# Mutating a nanobody against a YafQ family toxin

The target is a bacterial YafQ family toxin from a type II toxin-antitoxin system.

Target sequence: MKKISRTNRFKKDYKLMMKRSKAIELLDKLIIKLFNEEKLEVKYKDHQLMGIYRDSRECHVEPDWLLIYRIENDELILERTGSHSDLFE

Starting nanobody, numbered sequentially along its chain: QVQLQESGGGLVQAGGSLRLSCTTSGRTFSLYGLSWFRQAPGEEREFVGAIAWSGRYTDYADSVKGRFTISRDNAKNTFYLQMNSLKTEDTAVYYCAASRGFLLYEAEDFDYWGQGTQVTVSS

Predicted starting complex, target first:
Amino acid sequence: MKKISRTNRFKKDYKLMMKRSKAIELLDKLIIKLFNEEKLEVKYKDHQLMGIYRDSRECHVEPDWLLIYRIENDELILERTGSHSDLFE
Amino acid sequence: QVQLQESGGGLVQAGGSLRLSCTTSGRTFSLYGLSWFRQAPGEEREFVGAIAWSGRYTDYADSVKGRFTISRDNAKNTFYLQMNSLKTEDTAVYYCAASRGFLLYEAEDFDYWGQGTQVTVSS
């Protein structure tokens, strides 16, 4: 892909994961795999979201650590990251 | 702990080139991003560019894109900032900074800093 970009919400989410002492290198590794268009292993459970979010995808950094992203015009757009509680409450 | 040291600064004519080095030492296994910042007198530190510790992703400020290149020497724990087509507005103290993540672009998000190296571009 040509570029990674981040929403304002993602910027805050990313810093929150670091503040919580999450293994941020796991998220970074996944993002690099997506950027380089590598085939994701099954454990990431990468899938398209439904309904109004159908332009976005979800994958799992860990069982309760999600990355929400979309791809447009060779741009990887990072939308959200965090637990189910962080993202859906 | 982690130590960073910049080198390679100096005086250069406009249109010239310069390569800065950032040598890393200490407990670097927890670091996943290295960034270059610069600060002109009376200004805040400005993001110049970043490289993922793996070397697999780089990004640059618009003002330097196409002129500056960040790279890594796998053998020496050294990162480089190659500066080409230098302009007088590139005059600043250049810093390398490191963090636990590579998607950080603001100076306050970085834990480890070098002491800086002066780059002066004369007309």

All structures and effects on binding described here come from computational prediction rather than laboratory measurement.

## Trial 1: F29S/R56G

In your opinion, does F29S/R56G push the binder's affinity up or down?

Prediction: Down, by a long way. Binder F29, in the CDR1 loop, has no steady target contact, while R56, in CDR2, rests against target I32 and forms a salt bridge with target E38. Glycine removes that side chain, and the variant has no reliable docked position. This trial cannot assign the loss to either mutation. The starting sequence remains the working design.

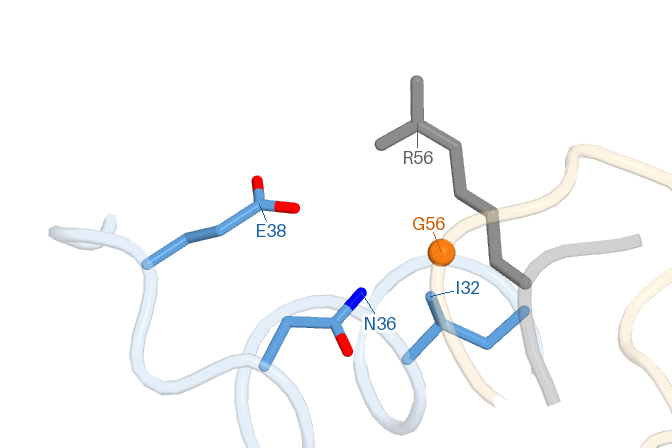
R56G near target I32, N36 and E38, with the old side chain in gray, the new residue in orange and target residues in blue. Dashes in these pictures mark polar contacts in a single prediction; the text counts only contacts that most of the models share.

## Trial 2: R100K/D109R

Is R100K/D109R tolerated without loss of affinity?

Prediction: No, much of the modelled affinity is lost. In the binder's CDR3, R100 only grazes the target, but D109 forms a salt bridge with target K15. Arginine at 109 would turn that attraction into repulsion. This may be why the variant cannot be placed with confidence, although R100K could contribute.

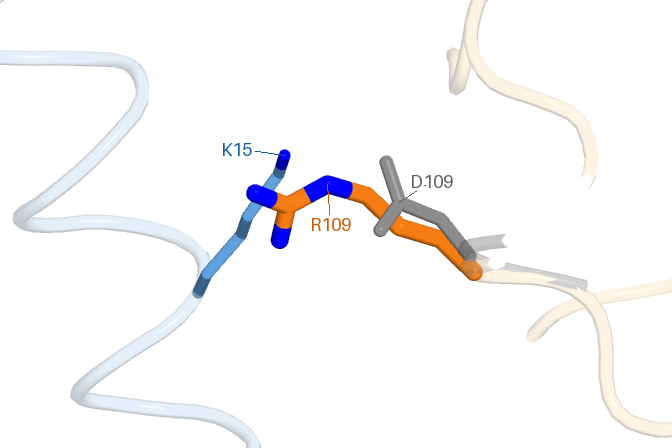
D109R beside target K15, with the variant overlaid on the earlier design's pose.

## Trial 3: F29S/A52I

Is the F29S/A52I variant a stronger binder?

Prediction: No, it is expected to be far weaker. Binder F29 has no lasting hold on the target, and A52, in CDR2, just brushes target I32. No convincing complex emerges for the variant. A bulky isoleucine may crowd a space that suits alanine, but the two mutations are not separated here.

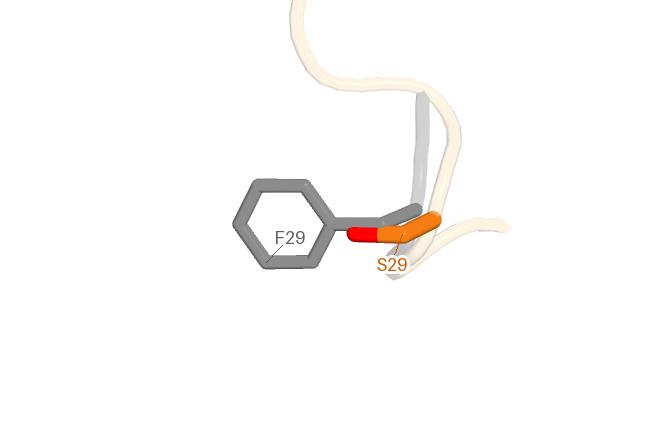
F29S overlaid on the earlier design's pose, with no target residue close enough to draw.

## Trial 4: Y57W

In which direction does Y57W shift affinity for the target?

Prediction: Downward; computed affinity drops sharply. Binder Y57, in CDR2, lies against the hydrophobic target residues I4 and F35. With tryptophan there, the binding mode becomes uncertain. Both side chains are aromatic, so the larger double ring may simply be too big for this patch.

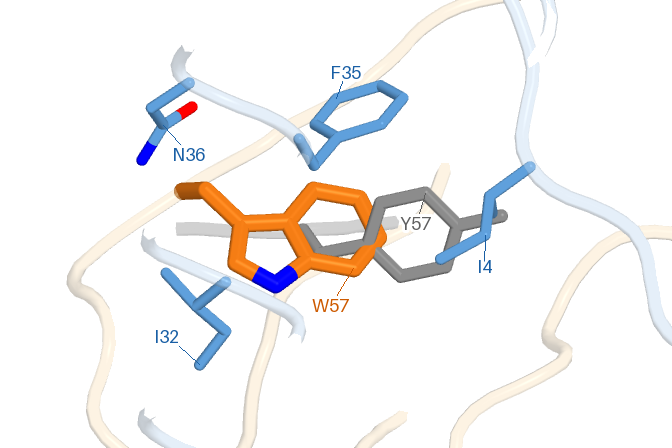
Y57W with target I4, I32, F35 and N36.

## Trial 5: D111Q

Would you say D111Q pushes affinity up or down?

Prediction: Neither direction, it seems; modelled affinity stays about the same. Neither aspartate nor glutamine at this CDR3 position keeps up a contact with the target, which probably explains why removing the charge matters little. The mutation is not carried forward.

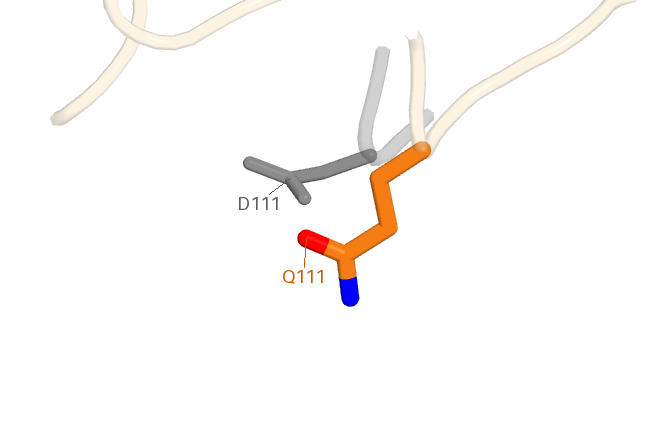
D111Q, with no target residue near enough to show.

## Trial 6: Y32Q

Can the binder take Y32Q without losing affinity?

Prediction: No, a large loss is expected. Binder Y32, in CDR1, leans on E25 in a target helix, and the glutamine variant finds no dependable pose. Glutamine can form hydrogen bonds but lacks tyrosine's broad ring, which may support this contact or the binder's own loops.

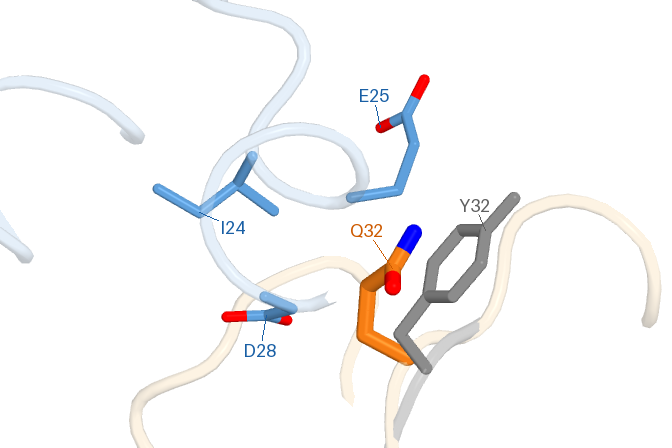
Y32Q overlaid on the earlier design's pose, with target I24, E25 and D28.

## Trial 7: A52V

Does A52V make a stronger binder?

Prediction: No, it is modelled as a weaker one. Binder A52 makes only glancing contact with target I32, yet valine leaves the docking uncertain. Together with the A52I variant in trial 3, this suggests that the position has little room for a branched side chain.

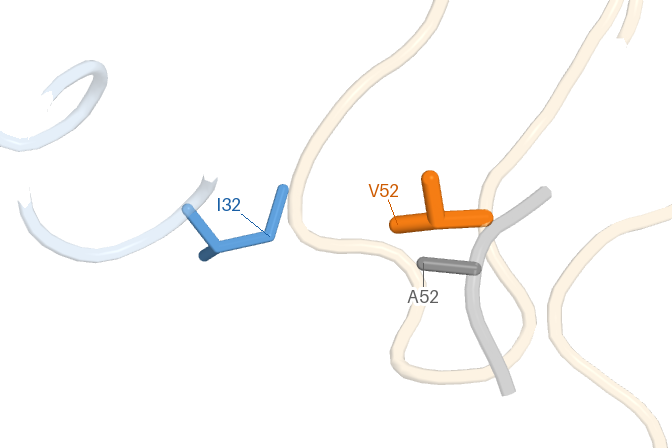
A52V next to target I32.

## Trial 8: L103F

Which way do you expect L103F to shift affinity?

Prediction: Downward; predicted affinity falls steeply. Binder L103, in CDR3, nestles among target R6, F10, Y14 and I31 and makes a backbone hydrogen bond to R6. The phenylalanine variant has no well-defined bound position. This largely hydrophobic pocket appears to select for shape, accepting leucine more readily than a larger, rigid ring.

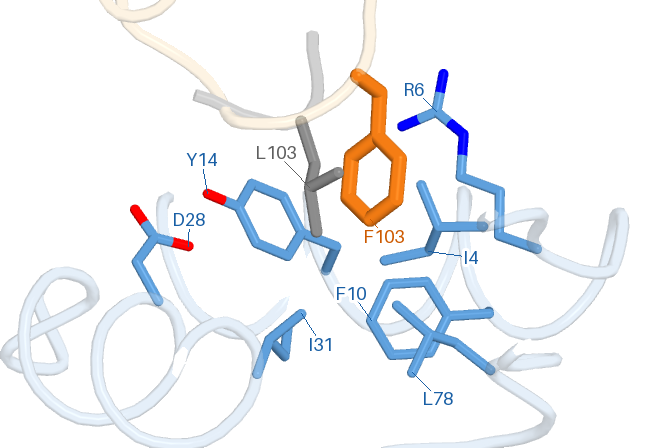
L103F among target I4, R6, F10, Y14, D28, I31 and L78.

## Trial 9: Y32K/D109N

Is Y32K/D109N tolerated with affinity intact?

Prediction: No, computed affinity is far lower. The binder gives up both the Y32 ring that meets target E25 and the D109 charge that pairs with target K15. Lysine might in principle pair with E25, but no trustworthy complex forms to support that idea. Either mutation, or both, could be responsible.

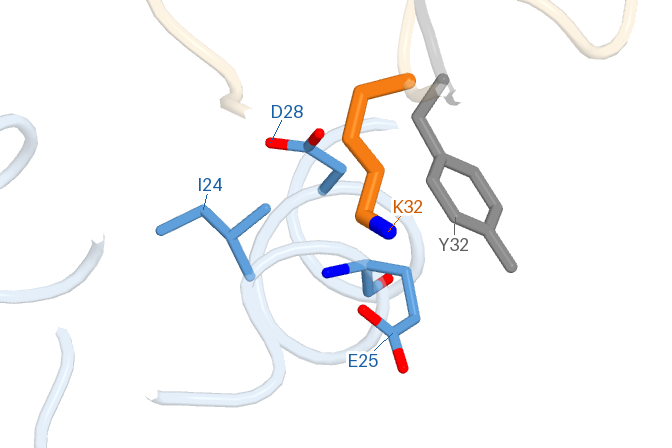
Y32K overlaid on the earlier design's pose, near target I24, E25 and D28.

## Trial 10: R56G/Y105L

What is your view: does R56G/Y105L move affinity up or down?

Prediction: Up; modelled affinity improves. Binder position 56 loses its packing against target I32 and its salt bridge to E38, and the glycine only skims target F35 and N36. In CDR3, L105 lies against target R6, as the tyrosine does. Elsewhere, binder F102 loses a backbone hydrogen bond to target Y14, and binder L103 loses its packing with target I31.

These contacts do not explain the gain, and neither mutation can be credited alone, but the E38 salt bridge appears dispensable. Both mutations enter the working design.

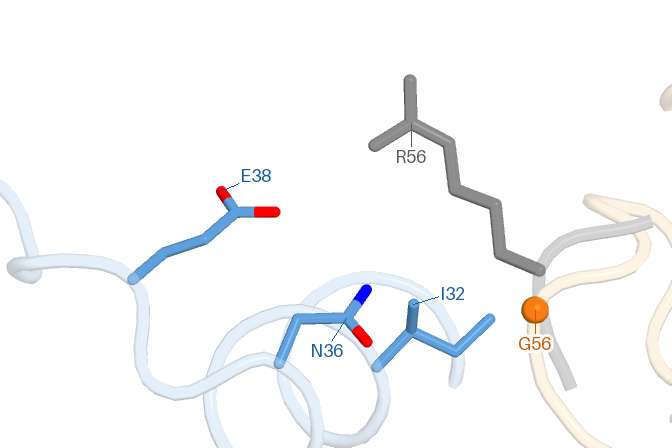
R56G with target I32, N36 and E38.

## Trial 11: F102I

Does the working design tolerate F102I?

Prediction: Yes, and predicted affinity even improves. Like phenylalanine, isoleucine at this CDR3 position sits against target D28 and I32, and it adds backbone hydrogen bonds to target Y14 and D28. Binder L103 regains target I31 and gains a backbone hydrogen bond to Y14, while binder G56 gains one to target N36.

An isoleucine side chain cannot form hydrogen bonds, so its effect is probably indirect: the smaller group may let the loop settle more snugly. F102I joins the working design.

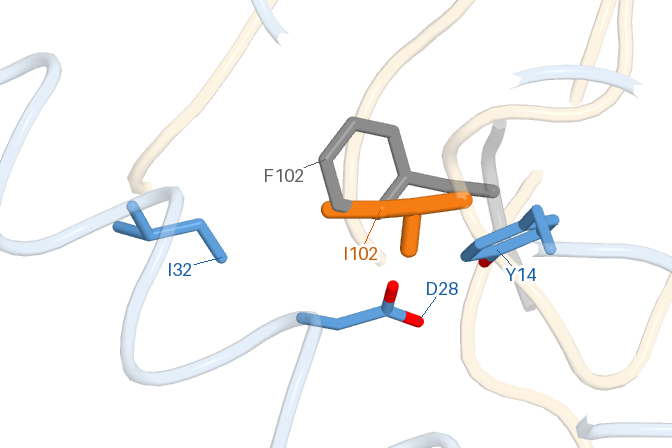
F102I with target Y14, D28 and I32.

## Trial 12: L104F

Is the L104F variant a tighter binder?

Prediction: No, it is computed to be much weaker. Binder L104, in CDR3, covers Y14 and M18 on a target helix, whereas phenylalanine keeps Y14 but trades M18 for K15. Binder E106 gains a salt bridge to target K11, but the backbone hydrogen bonds from binder G56 to target N36 and binder L103 to target Y14 disappear. The ring seems to disturb the wider fit more than a new charge pair can repay.

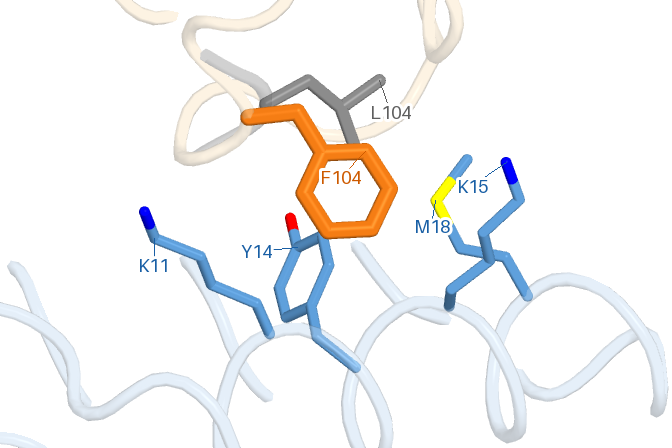
L104F with target K11, Y14, K15 and M18.

## Trial 13: G101M

Can you predict the direction in which G101M shifts affinity?

Prediction: Downward; a large drop is expected. Binder G101, in CDR3, lightly touches target Y14, M18, I24 and D28. Methionine might seem suited to the nonpolar members of that group, but the variant cannot be docked reliably. The space may be too tight for a side chain, or the loop may need backbone angles that favor glycine.

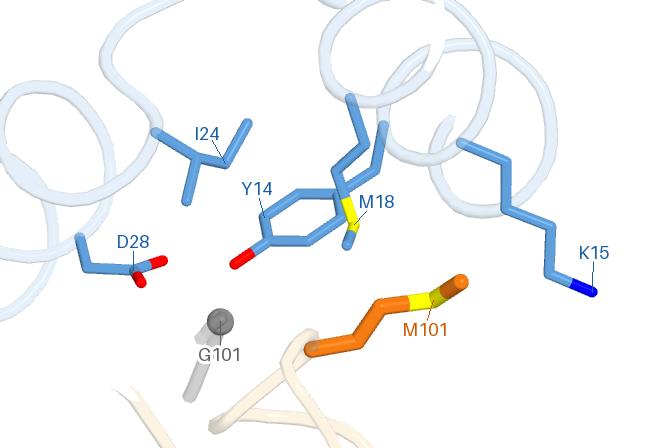
G101M with target Y14, K15, M18, I24 and D28.

## Trial 14: Y57L

Do you think Y57L sends affinity up or down?

Prediction: Up; computed affinity rises. In the working design, binder Y57 contacts target I4, I32 and F35, while leucine retains only F35, so the contacts alone do not account for the improvement. Given the poor result with tryptophan, a compact hydrophobic side chain may fit this patch more comfortably. Y57L is kept in the working design.

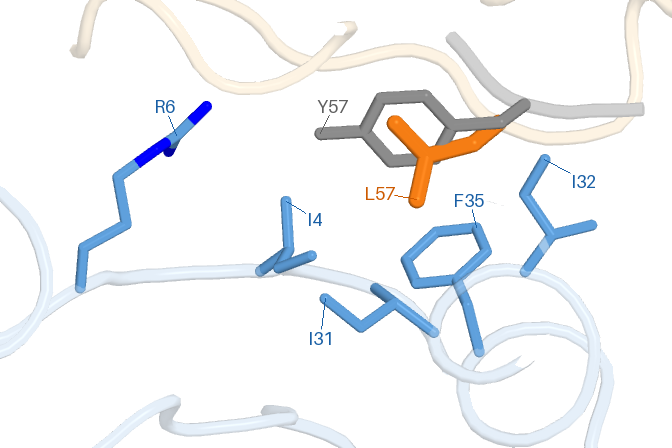
Y57L with target I4, R6, I31, I32 and F35.

## Trial 15: I102F/L105E

Is I102F/L105E accepted at no cost in affinity?

Prediction: No, the predicted cost is large. Binder L105 rests against target R6 and K11, and glutamate forms salt bridges with both while packing only against R6. Phenylalanine at 102 keeps the backbone hydrogen bond to target Y14 but loses isoleucine's contacts with target D28 and I32.

Binder L104 picks up target K15, yet binder G56, D59 and D62 lose their respective links to target N36, I4 and K3. Matching charges apparently cannot offset these scattered losses, though this trial alone does not divide the blame.

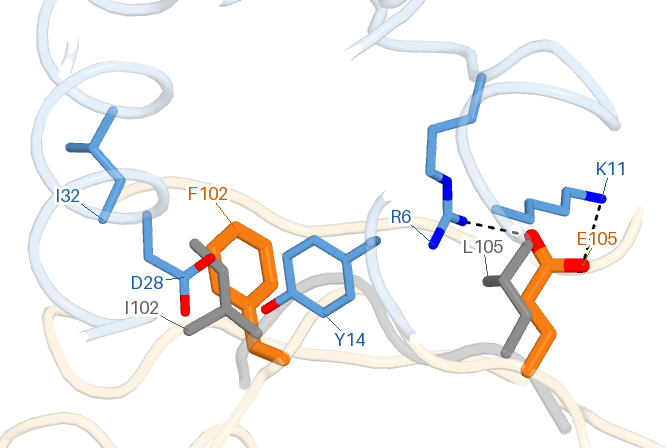
I102F/L105E with target R6, K11, Y14, D28 and I32.

## Trial 16: F29S

Does F29S alone give a stronger binder?

Prediction: No, it is expected to bind about as well. Neither side chain at binder position 29 steadily engages the target, and the mutation is not retained. The working design already carries G56, so the pair that fares so badly in trial 1 is tolerated here. Its effect seems to depend on the rest of the sequence.

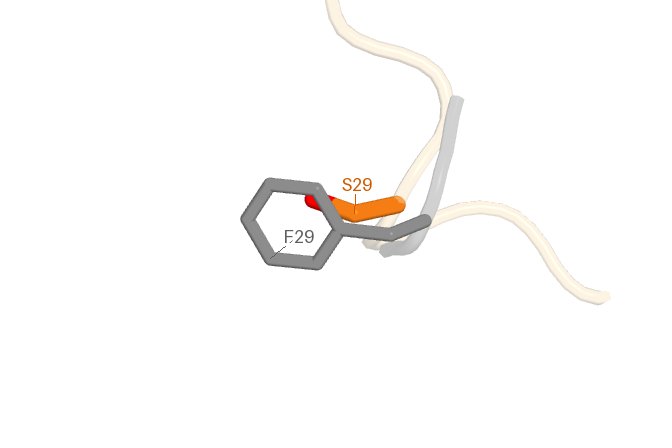
F29S, with no target residue close enough to appear.

## Trial 17: L57A/G101R

Which way does L57A/G101R move affinity for the target?

Prediction: Downward; modelled affinity falls a long way. Alanine shortens the binder side chain that meets target F35, and arginine adds bulk where binder G101 skirts target Y14, M18, I24 and D28. No credible pose results, despite the possibility of pairing with D28. Crowding at 101 would agree with trial 13, but L57A may also hurt.

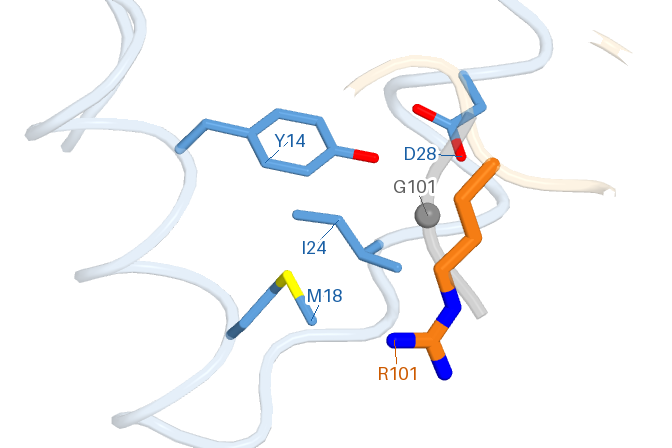
G101R with target Y14, M18, I24 and D28.

## Trial 18: I102F

In your judgment, does I102F by itself push affinity up or down?

Prediction: Down; predicted binding weakens. Phenylalanine preserves the backbone hydrogen bonds to target Y14 and D28 and still lies against D28, but loses the packing with target I32. As in trial 11, isoleucine appears to fit this helical surface better. The decline is smaller than with I102F/L105E, suggesting that L105E adds harm in that pair despite its salt bridges. The working design keeps I102.

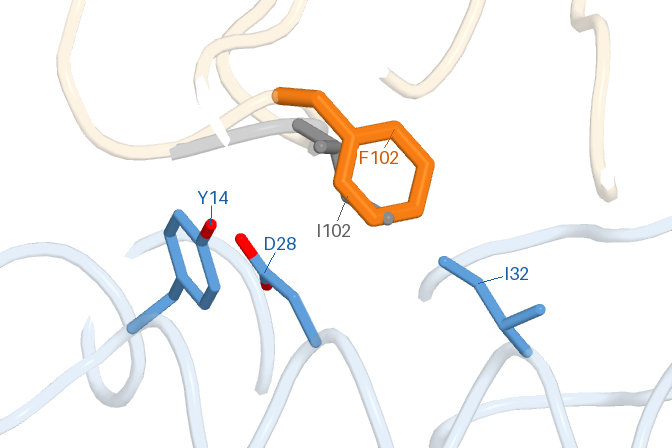
I102F with target Y14, D28 and I32.

## What does this target want from a binder?

The best design overall carries R56G/Y57L/F102I/Y105L. It is predicted to bind far better than the starting nanobody, with moderate confidence in the modelled interface.

Final sequence: QVQLQESGGGLVQAGGSLRLSCTTSGRTFSLYGLSWFRQAPGEEREFVGAIAWSGGLTDYADSVKGRFTISRDNAKNTFYLQMNSLKTEDTAVYYCAASRGILLLEAEDFDYWGQGTQVTVSS

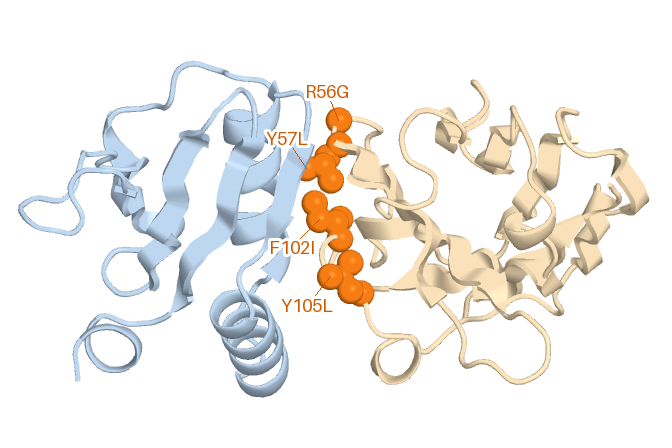
The whole final complex, with the target in pale blue, the binder in pale orange and the side chains that differ from the start as orange spheres.

The predictions favor a run of aliphatic side chains in CDR3. Binder I102 lies against target D28 and I32, and binder L103 fills the pocket lined by target R6, F10, Y14, I31 and L78, with backbone hydrogen bonds securing both positions. Binder L104 covers target Y14 and M18. Binder L105 rests along target R6 and K11, although its advantage over tyrosine is never separated from R56G. In CDR2, the favored design sets L57 against target F35, while G56 makes a backbone hydrogen bond to target N36.

Around this core, acidic binder residues meet basic target residues: D59 pairs with R6, framework D62 with K3, and both E106 and D109 with K15. Of these, only D109 is mutated, always alongside another change, and both variants fare much worse.

The predictions disfavor phenylalanine at binder positions 102 to 104, tryptophan at 57 and added bulk at A52 or G101. They also argue against replacing Y32 with glutamine and, less directly, against glutamate at 105. On this surface they favor compact hydrophobic side chains that fit closely, and new salt bridges do not make up for a disturbed fit.